# Mutating a nanobody against a phage head closure protein

The target is the phage head closure protein from Intestinibacter bartlettii.

Target sequence: MRIDEIELVKKAYKSDKIGNQIEVLEKTTVFCEVKSISRTEFYQAAQSGMKPGAAFIIYLFEYDNQDTVIYNDVEYKVIKTYKINENDIELTCERVIG

Starting nanobody (numbered sequentially, like the target): EVQLVESGGGLVQAGGSLRLSCAASGSTLSESNNRWYRQAPGKQRELVASITYKGYTLYVDSVKGRFTISRDNAENTLYLQMNSLKPEDTAVYYCWDETRYGLNNKYWGQGTQVTVSS

The two are predicted to dock like this:
């Protein structure tokens, strides 16, 4: 059983009561497995100019192309996804700085 | 304001069944993610089952095959059917609702006690 949780966030649009389109944030809490960047991967990323980040494994059915992940109040950008199998997807993320 | 009211708890012998209900107001459960949690005395609150707004369900291993989470959209009510109950299922059961939009979009019910005697 996955024991960690992340929030998946994307922009959405909905109509107000008088018909105007307003931008809202869609937030969904999903269960995940958190992967840490290994010491070797961290040094390799720094040499290539990549930012430190994390990877999260979630159920495939919970992913809806969200581009933002919040974990422990830290915001990450999803930079790639990898379908591991029929049930699982890995999100590779970078920290959002600033 | 979202309010969640659980009901259907009680005392039942091992092997028995109970159906928990969670009536929601201020939220449309068919557009929400919902969960049941439970907390036994002296233990941390733990997930039991979840159902997404798309209808996908998840169960913790200890309840798979015995518990069923479902929703009735017309009654705006979340259910937990609990079969083949065991003493270790004794806990306060909590309903949880996550609306799709907003900064503070998660809500808890007050809980309902389930006690399973051997």
């Amino acid at each position: 059983m996955r024991i960690d949780e992340i929030e998946l966030v994307k922009k959405a649009y909905k109509s107000d009561k008088i018909g105007n389109q307003i931008e809202v944030l869609e937030k969904t809490t999903v269960f995940c497995e958190v992967k840490s960047i290994s010491r070797t991967e961290f040094y390799q990323a720094a040499q290539s100019g990549m930012k430190p980040g994390a990877a999260f494994i979630i159920y495939l059915f919970e992913y809806d192309n969200q581009d933002t992940v919040i974990y422990n109040d830290v915001e990450y950008k999803v930079i790639k996804t990898y379908k591991i199998n029929e049930n699982d997807i890995e999100l590779t993320c970078e920290r959002v700085i600033g | 304001e979202v309010q969640l009211v659980e009901s259907g708890g009680g005392l039942v012998q091992a092997g028995g069944s109970l159906r928990l209900s969670c009536a929601a107001s201020g939220s449309t459960l068919s557009e929400s993610n919902n969960r049941w949690y439970r907390q036994a005395p002296g233990k941390q609150r733990e997930l039991v089952a979840s159902i997404t707004y798309k209808g996908y369900t998840l169960y913790v291993d200890s309840v798979k095959g015995r518990f069923t989470i479902s929703r009735d959209n017309a009654e705006n009510t979340l259910y937990l059917q609990m079969n083949s109950l065991k003493p270790e299922d004794t806990a306060v059961y909590y309903c949880w609702d996550e609306t799709r939009y907003g900064l503070n979009n998660k809500y808890w019910g007050q809980g309902t006690q389930v006690t399973v005697s051997s």

Every structure and binding change here is a computational prediction, not an experimental observation.

## Step 1: R100→V and N105→P

Could R100→V and N105→P, both in CDR3, tighten the nanobody's predicted hold?

Result: No, the hold stays similar. V100 gives up arginine's salt bridge to target E26, but keeps the backbone hydrogen bond to target K27 and rests against target T28. P105 loses asparagine's hydrogen bond to the K27 backbone. New contacts may compensate: binder E31 pairs with target K14, and binder Y53 reaches target E26. The starting sequence remains the working design.

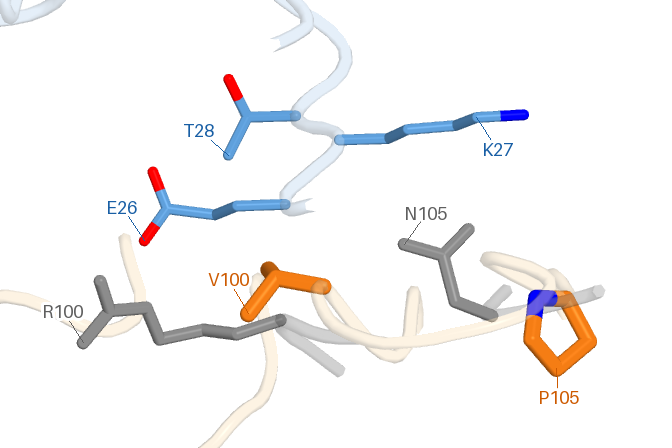
R100→V and N105→P near target E26, K27 and T28, with old side chains gray, new ones orange and target residues blue. Here and below, any dashes link polar atoms that lie close in one sampled model; the description keeps to bonds found in a majority of the models.

## Step 2: N105→R

Does predicted binding go down after N105→R alone?

Result: No, it goes up. Like asparagine, R105 hydrogen bonds to the backbone of target K27. It also lies against that residue and forms a salt bridge with target E7, taking over from binder K106. Arginine's length and broad charged tip probably let it serve both sites. Binder N33 and Y101 also gain hydrogen bonds, to target T28 and E26 respectively. R105 joins the working design.

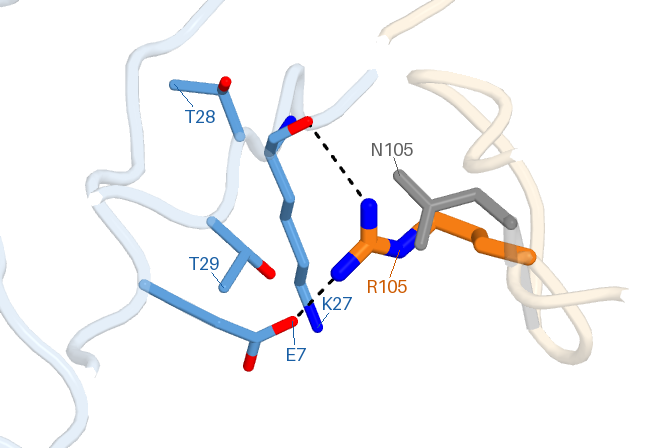
N105→R beside target E7, K27, T28 and T29.

## Step 3: L103→P

Tighter or looser predicted binding after L103→P in CDR3?

Result: Neither, really. Binder L103 has no lasting target contact in the working design, and proline makes none either. The loop seems to tolerate a stiffer backbone here without profiting from it, so leucine stays.

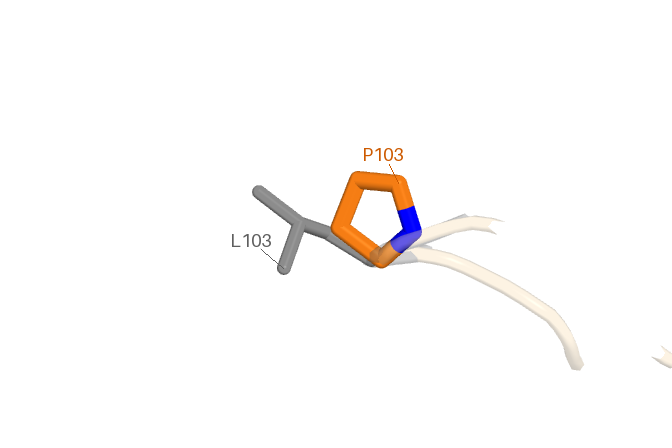
L103→P, with no target residue close enough to draw.

## Step 4: L58→I and R105→K

Do L58→I in CDR2 and R105→K in CDR3 push predicted affinity up or down?

Result: Down. I58 touches the same aromatic patch as leucine: target F31, Y59 and F61. K105, however, loses arginine's contacts with target E7 and K27. That makes lysine the likelier culprit, though this pair cannot separate the effects. Neither mutation is kept.

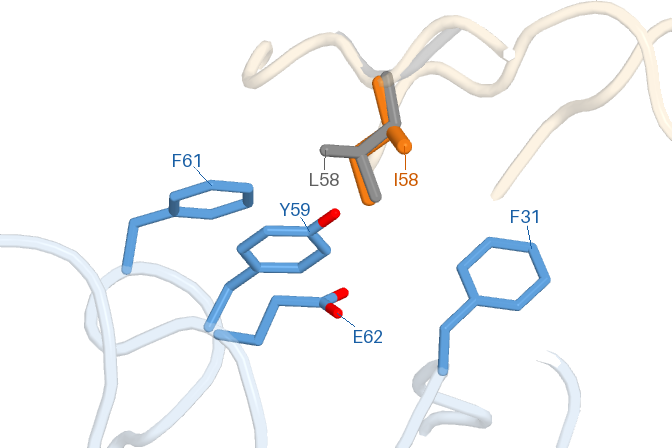
L58→I beside target F31, Y59, F61 and E62.

## Step 5: Y101→N

Would Y101→N in CDR3 be expected to raise or lower binding?

Result: Lower it, and by a lot. Binder Y101 spreads over target K14, V24, L25 and E26 and hydrogen bonds to E26. The small asparagine holds on to none of them. Binder R100 also loses its backbone bond to target K27, and R105 its salt bridge to target E7, suggesting that the ring steadies the surrounding loop. Tyrosine stays.

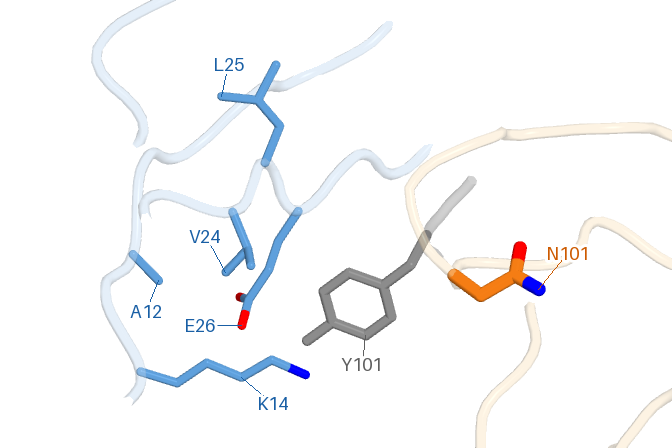
Y101→N beside target A12, K14, V24, L25 and E26.

## Step 6: R100→Y

Could R100→Y give the nanobody a tighter predicted hold?

Result: No, a far looser one. Binder R100 lies along target E26, pairs with its charge and bonds backbone to backbone with target K27. With tyrosine, the complex cannot be placed reliably. Valine also gave up the salt bridge in step 1, alongside another mutation, at no net cost, so the bulky ring may matter more than the lost charge. Arginine stays.

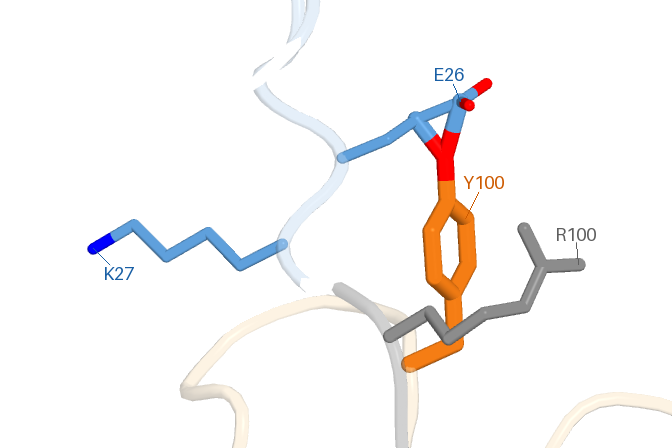
R100→Y beside target E26 and K27.

## Step 7: R105→K

Does predicted binding fall with R105→K by itself?

Result: Yes, sharply. Lysine keeps the positive charge but has no stable contact with target E7 or K27, and binder K106 reclaims E7. Charge alone seems insufficient: arginine's flat guanidinium group can donate hydrogen bonds over a wider span than lysine's compact tip. The working design keeps R105.

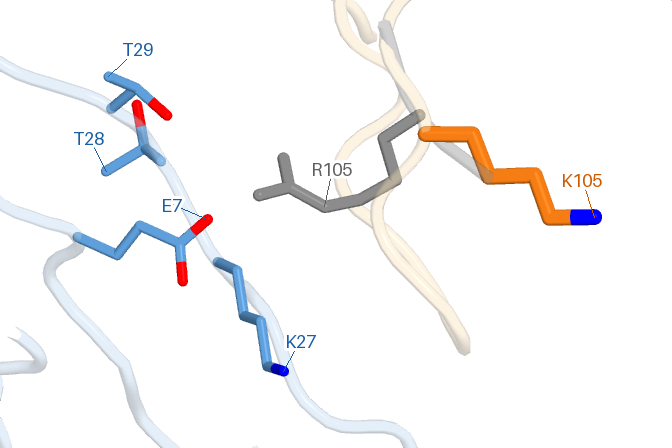
R105→K beside target E7, K27, T28 and T29.

## Step 8: R105→H

Tighter or looser in the model after R105→H?

Result: Looser. Histidine hydrogen bonds to target E7 and leans on target K27, but lacks arginine's salt bridge and its bond to the K27 backbone. Shorter and mostly uncharged, it appears to be only a partial substitute, and is dropped.

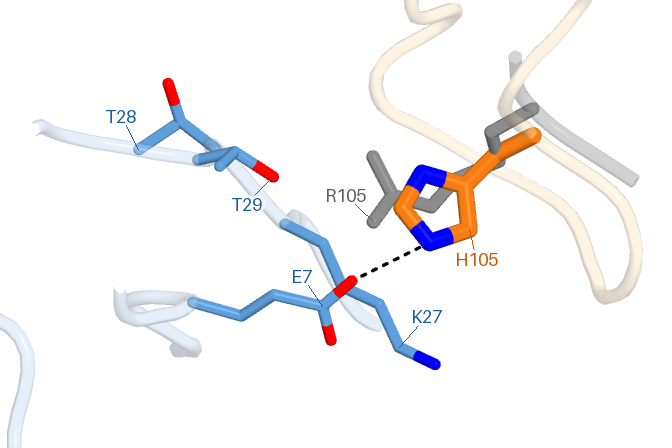
R105→H beside target E7, K27, T28 and T29.

## Step 9: S50→Y

Which way does S50→Y in CDR2 move predicted affinity?

Result: Up. Serine only grazes target F31, whereas tyrosine settles against it, and binder L58 gives up its own contact with F31. The larger ring probably covers this hydrophobic side chain better. Y50 enters the working design.

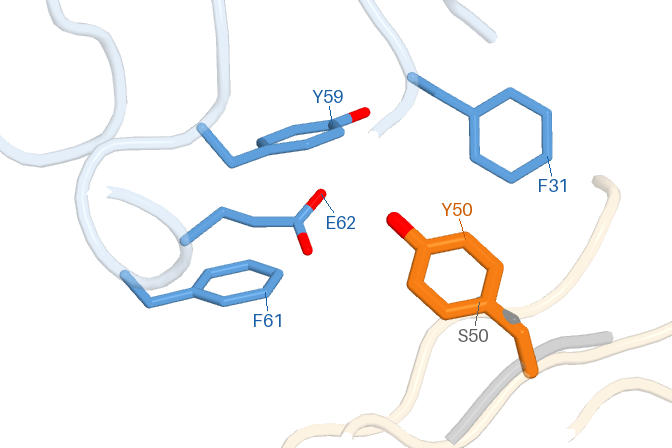
S50→Y beside target F31, Y59, F61 and E62.

## Step 10: L58→V and T99→S

Should L58→V in CDR2 and T99→S in CDR3 raise or lower computed binding?

Result: Raise it. V58 keeps leucine's contacts with target Y59 and F61, and S99, like threonine, only brushes target K27. The contacts do not explain the gain. A smaller residue at 58 might fit better beside binder Y50, but neither mutation can be credited alone. Both are carried forward.

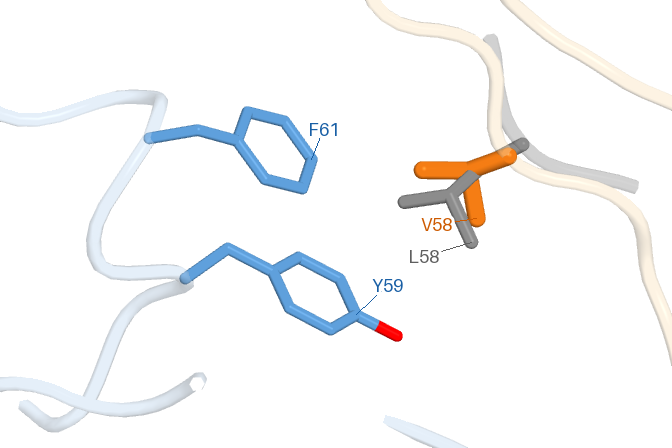
L58→V beside target Y59 and F61.

## Step 11: R35→I and T52→L

Could R35→I in CDR1 and T52→L in CDR2 strengthen the predicted grip?

Result: No, it becomes much weaker, with no dependable bound arrangement. Binder R35 forms a salt bridge with target E5 and rests on target F31, while binder T52 only skims target F61 and E62. Isoleucine cannot pair with an acid, a plausible cause, but crowding by leucine is also possible. Both are discarded.

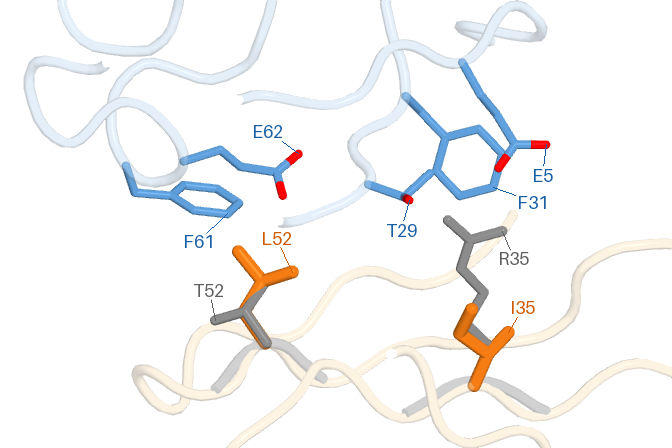
R35→I and T52→L, laid onto the earlier design's pose, near target E5, T29, F31, F61 and E62.

## Step 12: K54→S and K106→Y

Does predicted binding drop after K54→S in CDR2 and K106→Y in CDR3?

Result: Yes, steeply. In the working design, K54 hydrogen bonds to the backbone of target F61, and K106 to target T29. The variant has no convincing docked position. Removing two positive charges may hurt against this acid-rich surface, but the blame cannot be divided. Both lysines stay.

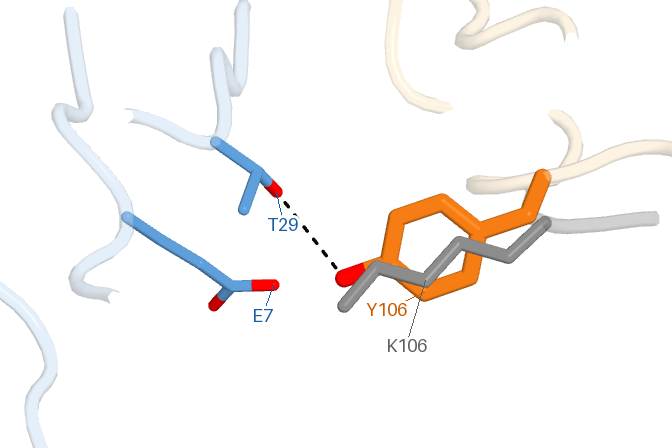
K106→Y beside target E7 and T29.

## Step 13: E98→T

Is the modelled binding tighter or looser after E98→T in CDR3?

Result: Far looser. Binder E98 sits near the like charge of target E7, which looks unfavorable. Yet it also nestles against target T28 and T29 and hydrogen bonds to both the backbone and side chain of T29. With threonine, the model finds no trustworthy complex, perhaps because the shorter side chain cannot reach those partners. Glutamate stays.

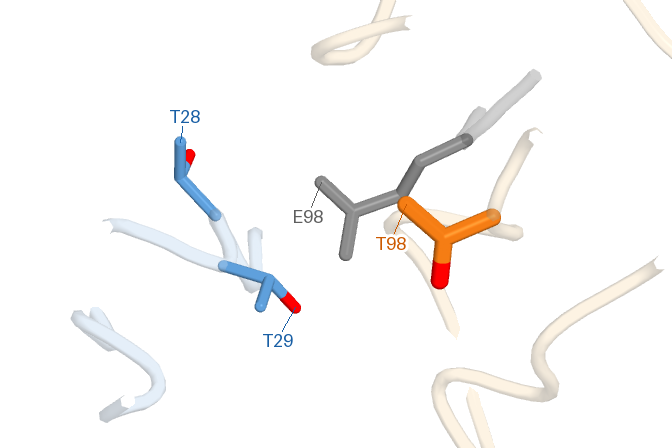
E98→T beside target T28 and T29.

## Step 14: R105→H

With Y50, V58 and S99 in place, does R105→H push predicted affinity up or down?

Result: Down. This time histidine keeps no regular contact with target E7 or K27, and binder K106 picks up E7. The changes elsewhere do not seem to ease the need for arginine, which stays.

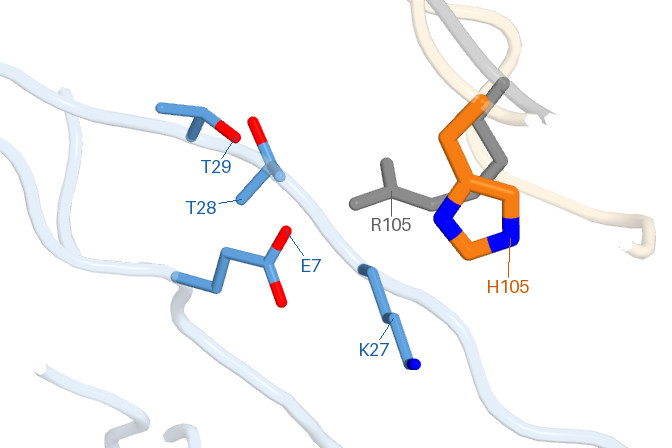
R105→H near target E7, K27, T28 and T29.

## Step 15: T52→I and R105→K

Would T52→I with R105→K be expected to raise or lower binding?

Result: Lower it greatly. I52 makes fuller contact with target F61 than threonine does. But K105 lets go of target E7 and K27, and binder K106 trades its hydrogen bond with target T29 for a salt bridge with E7. Given step 7, lysine could account for the loss, leaving isoleucine's value unknown. Neither is kept.

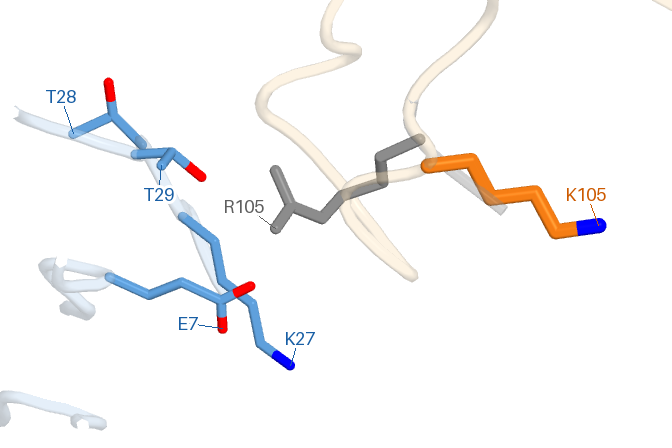
R105→K near target E7, K27, T28 and T29.

## Step 16: Y53→N

Could Y53→N in CDR2 tighten the computed hold?

Result: No, it loosens. Binder Y53 makes only glancing contact with target T28 and D64, and asparagine has no persistent contact. Hydrogen bonds also vanish from binder N33 to target T28 and from binder K54 to the target F61 backbone. The ring may help position those residues, and it stays.

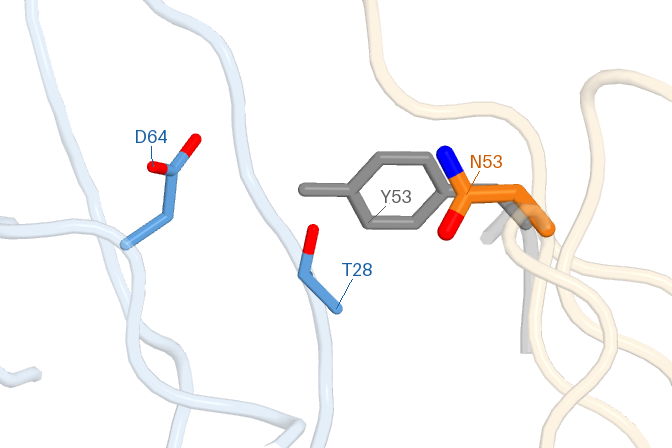
Y53→N beside target T28 and D64.

## Step 17: Y101→P

Does predicted binding go down with Y101→P?

Result: Yes, it does. Tyrosine covers target V24, L25 and E26 and hydrogen bonds to E26, while proline scarcely reaches E26. Binder R100 loses its salt bridge to that residue too. Binder N104 gains contacts with target E7 and K27, apparently too little to replace the aromatic ring. Proline is dropped.

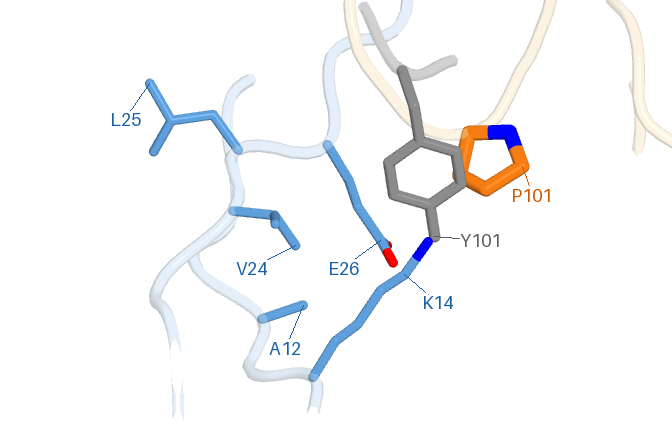
Y101→P beside target A12, K14, V24, L25 and E26.

## Step 18: R105→K

Tighter or looser predicted binding after R105→K alone in the current working design?

Result: Much looser. Lysine again engages neither target E7 nor K27. Binder K106 pairs with E7 and still touches target T29, but loses its hydrogen bond there. This mutation is thus enough for a loss as large in kind as that in step 15. R105 stays.

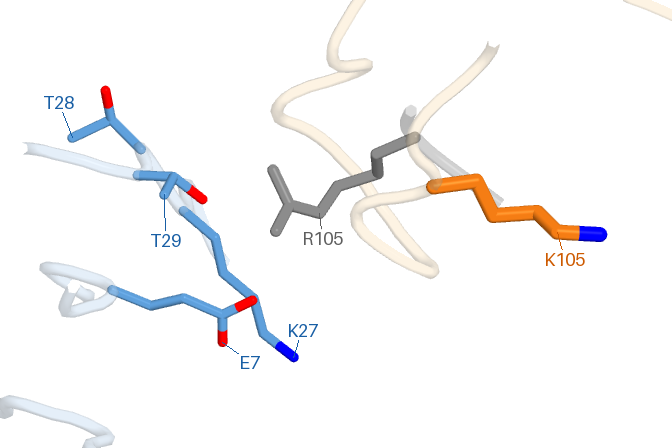
R105→K with target E7, K27, T28 and T29.

## Step 19: Y101→N

Does Y101→N move the current working design's predicted affinity up or down?

Result: Down, though less steeply than in step 5. Asparagine gives up tyrosine's contacts with target V24, L25 and E26, and binder Y50 loses a hydrogen bond it has been making to target E62. New bonds from binder R100 and N104 to the target K27 backbone may cushion the loss. Tyrosine stays.

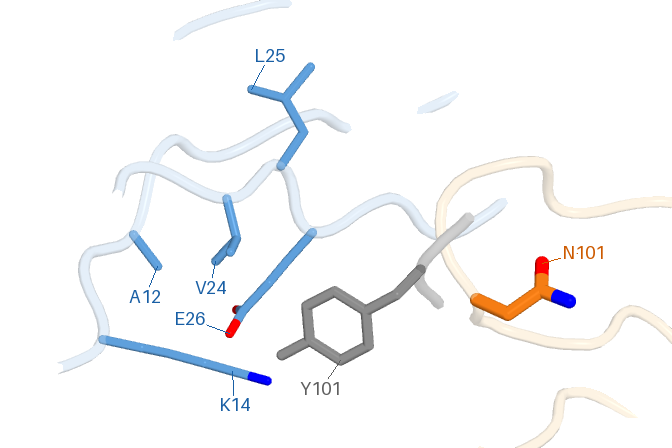
Y101→N near target A12, K14, V24, L25 and E26.

## The final design

The best design comes from step 10 and carries S50→Y, L58→V, T99→S and N105→R. It is predicted to bind far better than the starting nanobody, with moderate confidence in the modelled interface.

Final sequence: EVQLVESGGGLVQAGGSLRLSCAASGSTLSESNNRWYRQAPGKQRELVAYITYKGYTVYVDSVKGRFTISRDNAENTLYLQMNSLKPEDTAVYYCWDESRYGLNRKYWGQGTQVTVSS

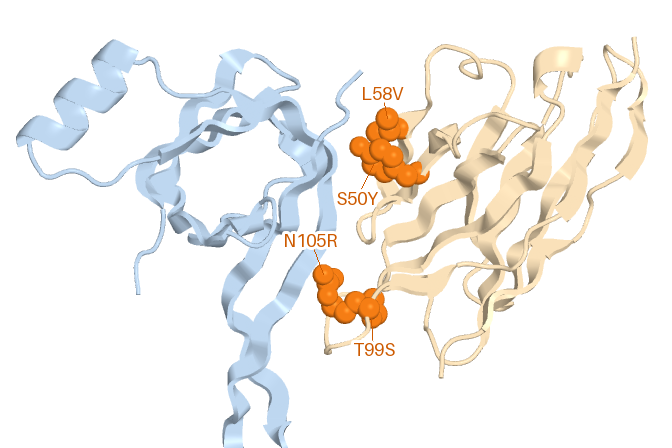
The final complex, with the target pale blue, the binder pale orange and side chains that differ from the start as orange spheres.

## What this target wants from a binder

Along the target strand from V24 to T29, and at nearby E7, the predictions favor a CDR3 that combines reach with hydrogen bonding. They favor arginine at binder 105 to span target E7 and K27, tyrosine at 101 to cover target V24 through E26, and glutamate at 98 to bond with target T29. Binder R100 pairs with target E26, though its charge may be negotiable.

At the target's aromatic patch of F31, Y59 and F61, they favor hydrophobic cover: tyrosine at binder 50 and a compact side chain such as valine at 58, supported by binder L47 and Y56. Binder Y53 is worth keeping despite its light contact. So, probably, are R35, K54 and K106, which make polar links to target E5, F61 and T29 respectively, although each was only changed as part of a pair.

The predictions disfavor lysine or histidine at binder 105, asparagine or proline at 101, tyrosine at 100, threonine at 98 and asparagine at 53. Matching an old residue's charge, or removing an apparent repulsion, seems to matter less here than keeping a side chain that reaches its partners.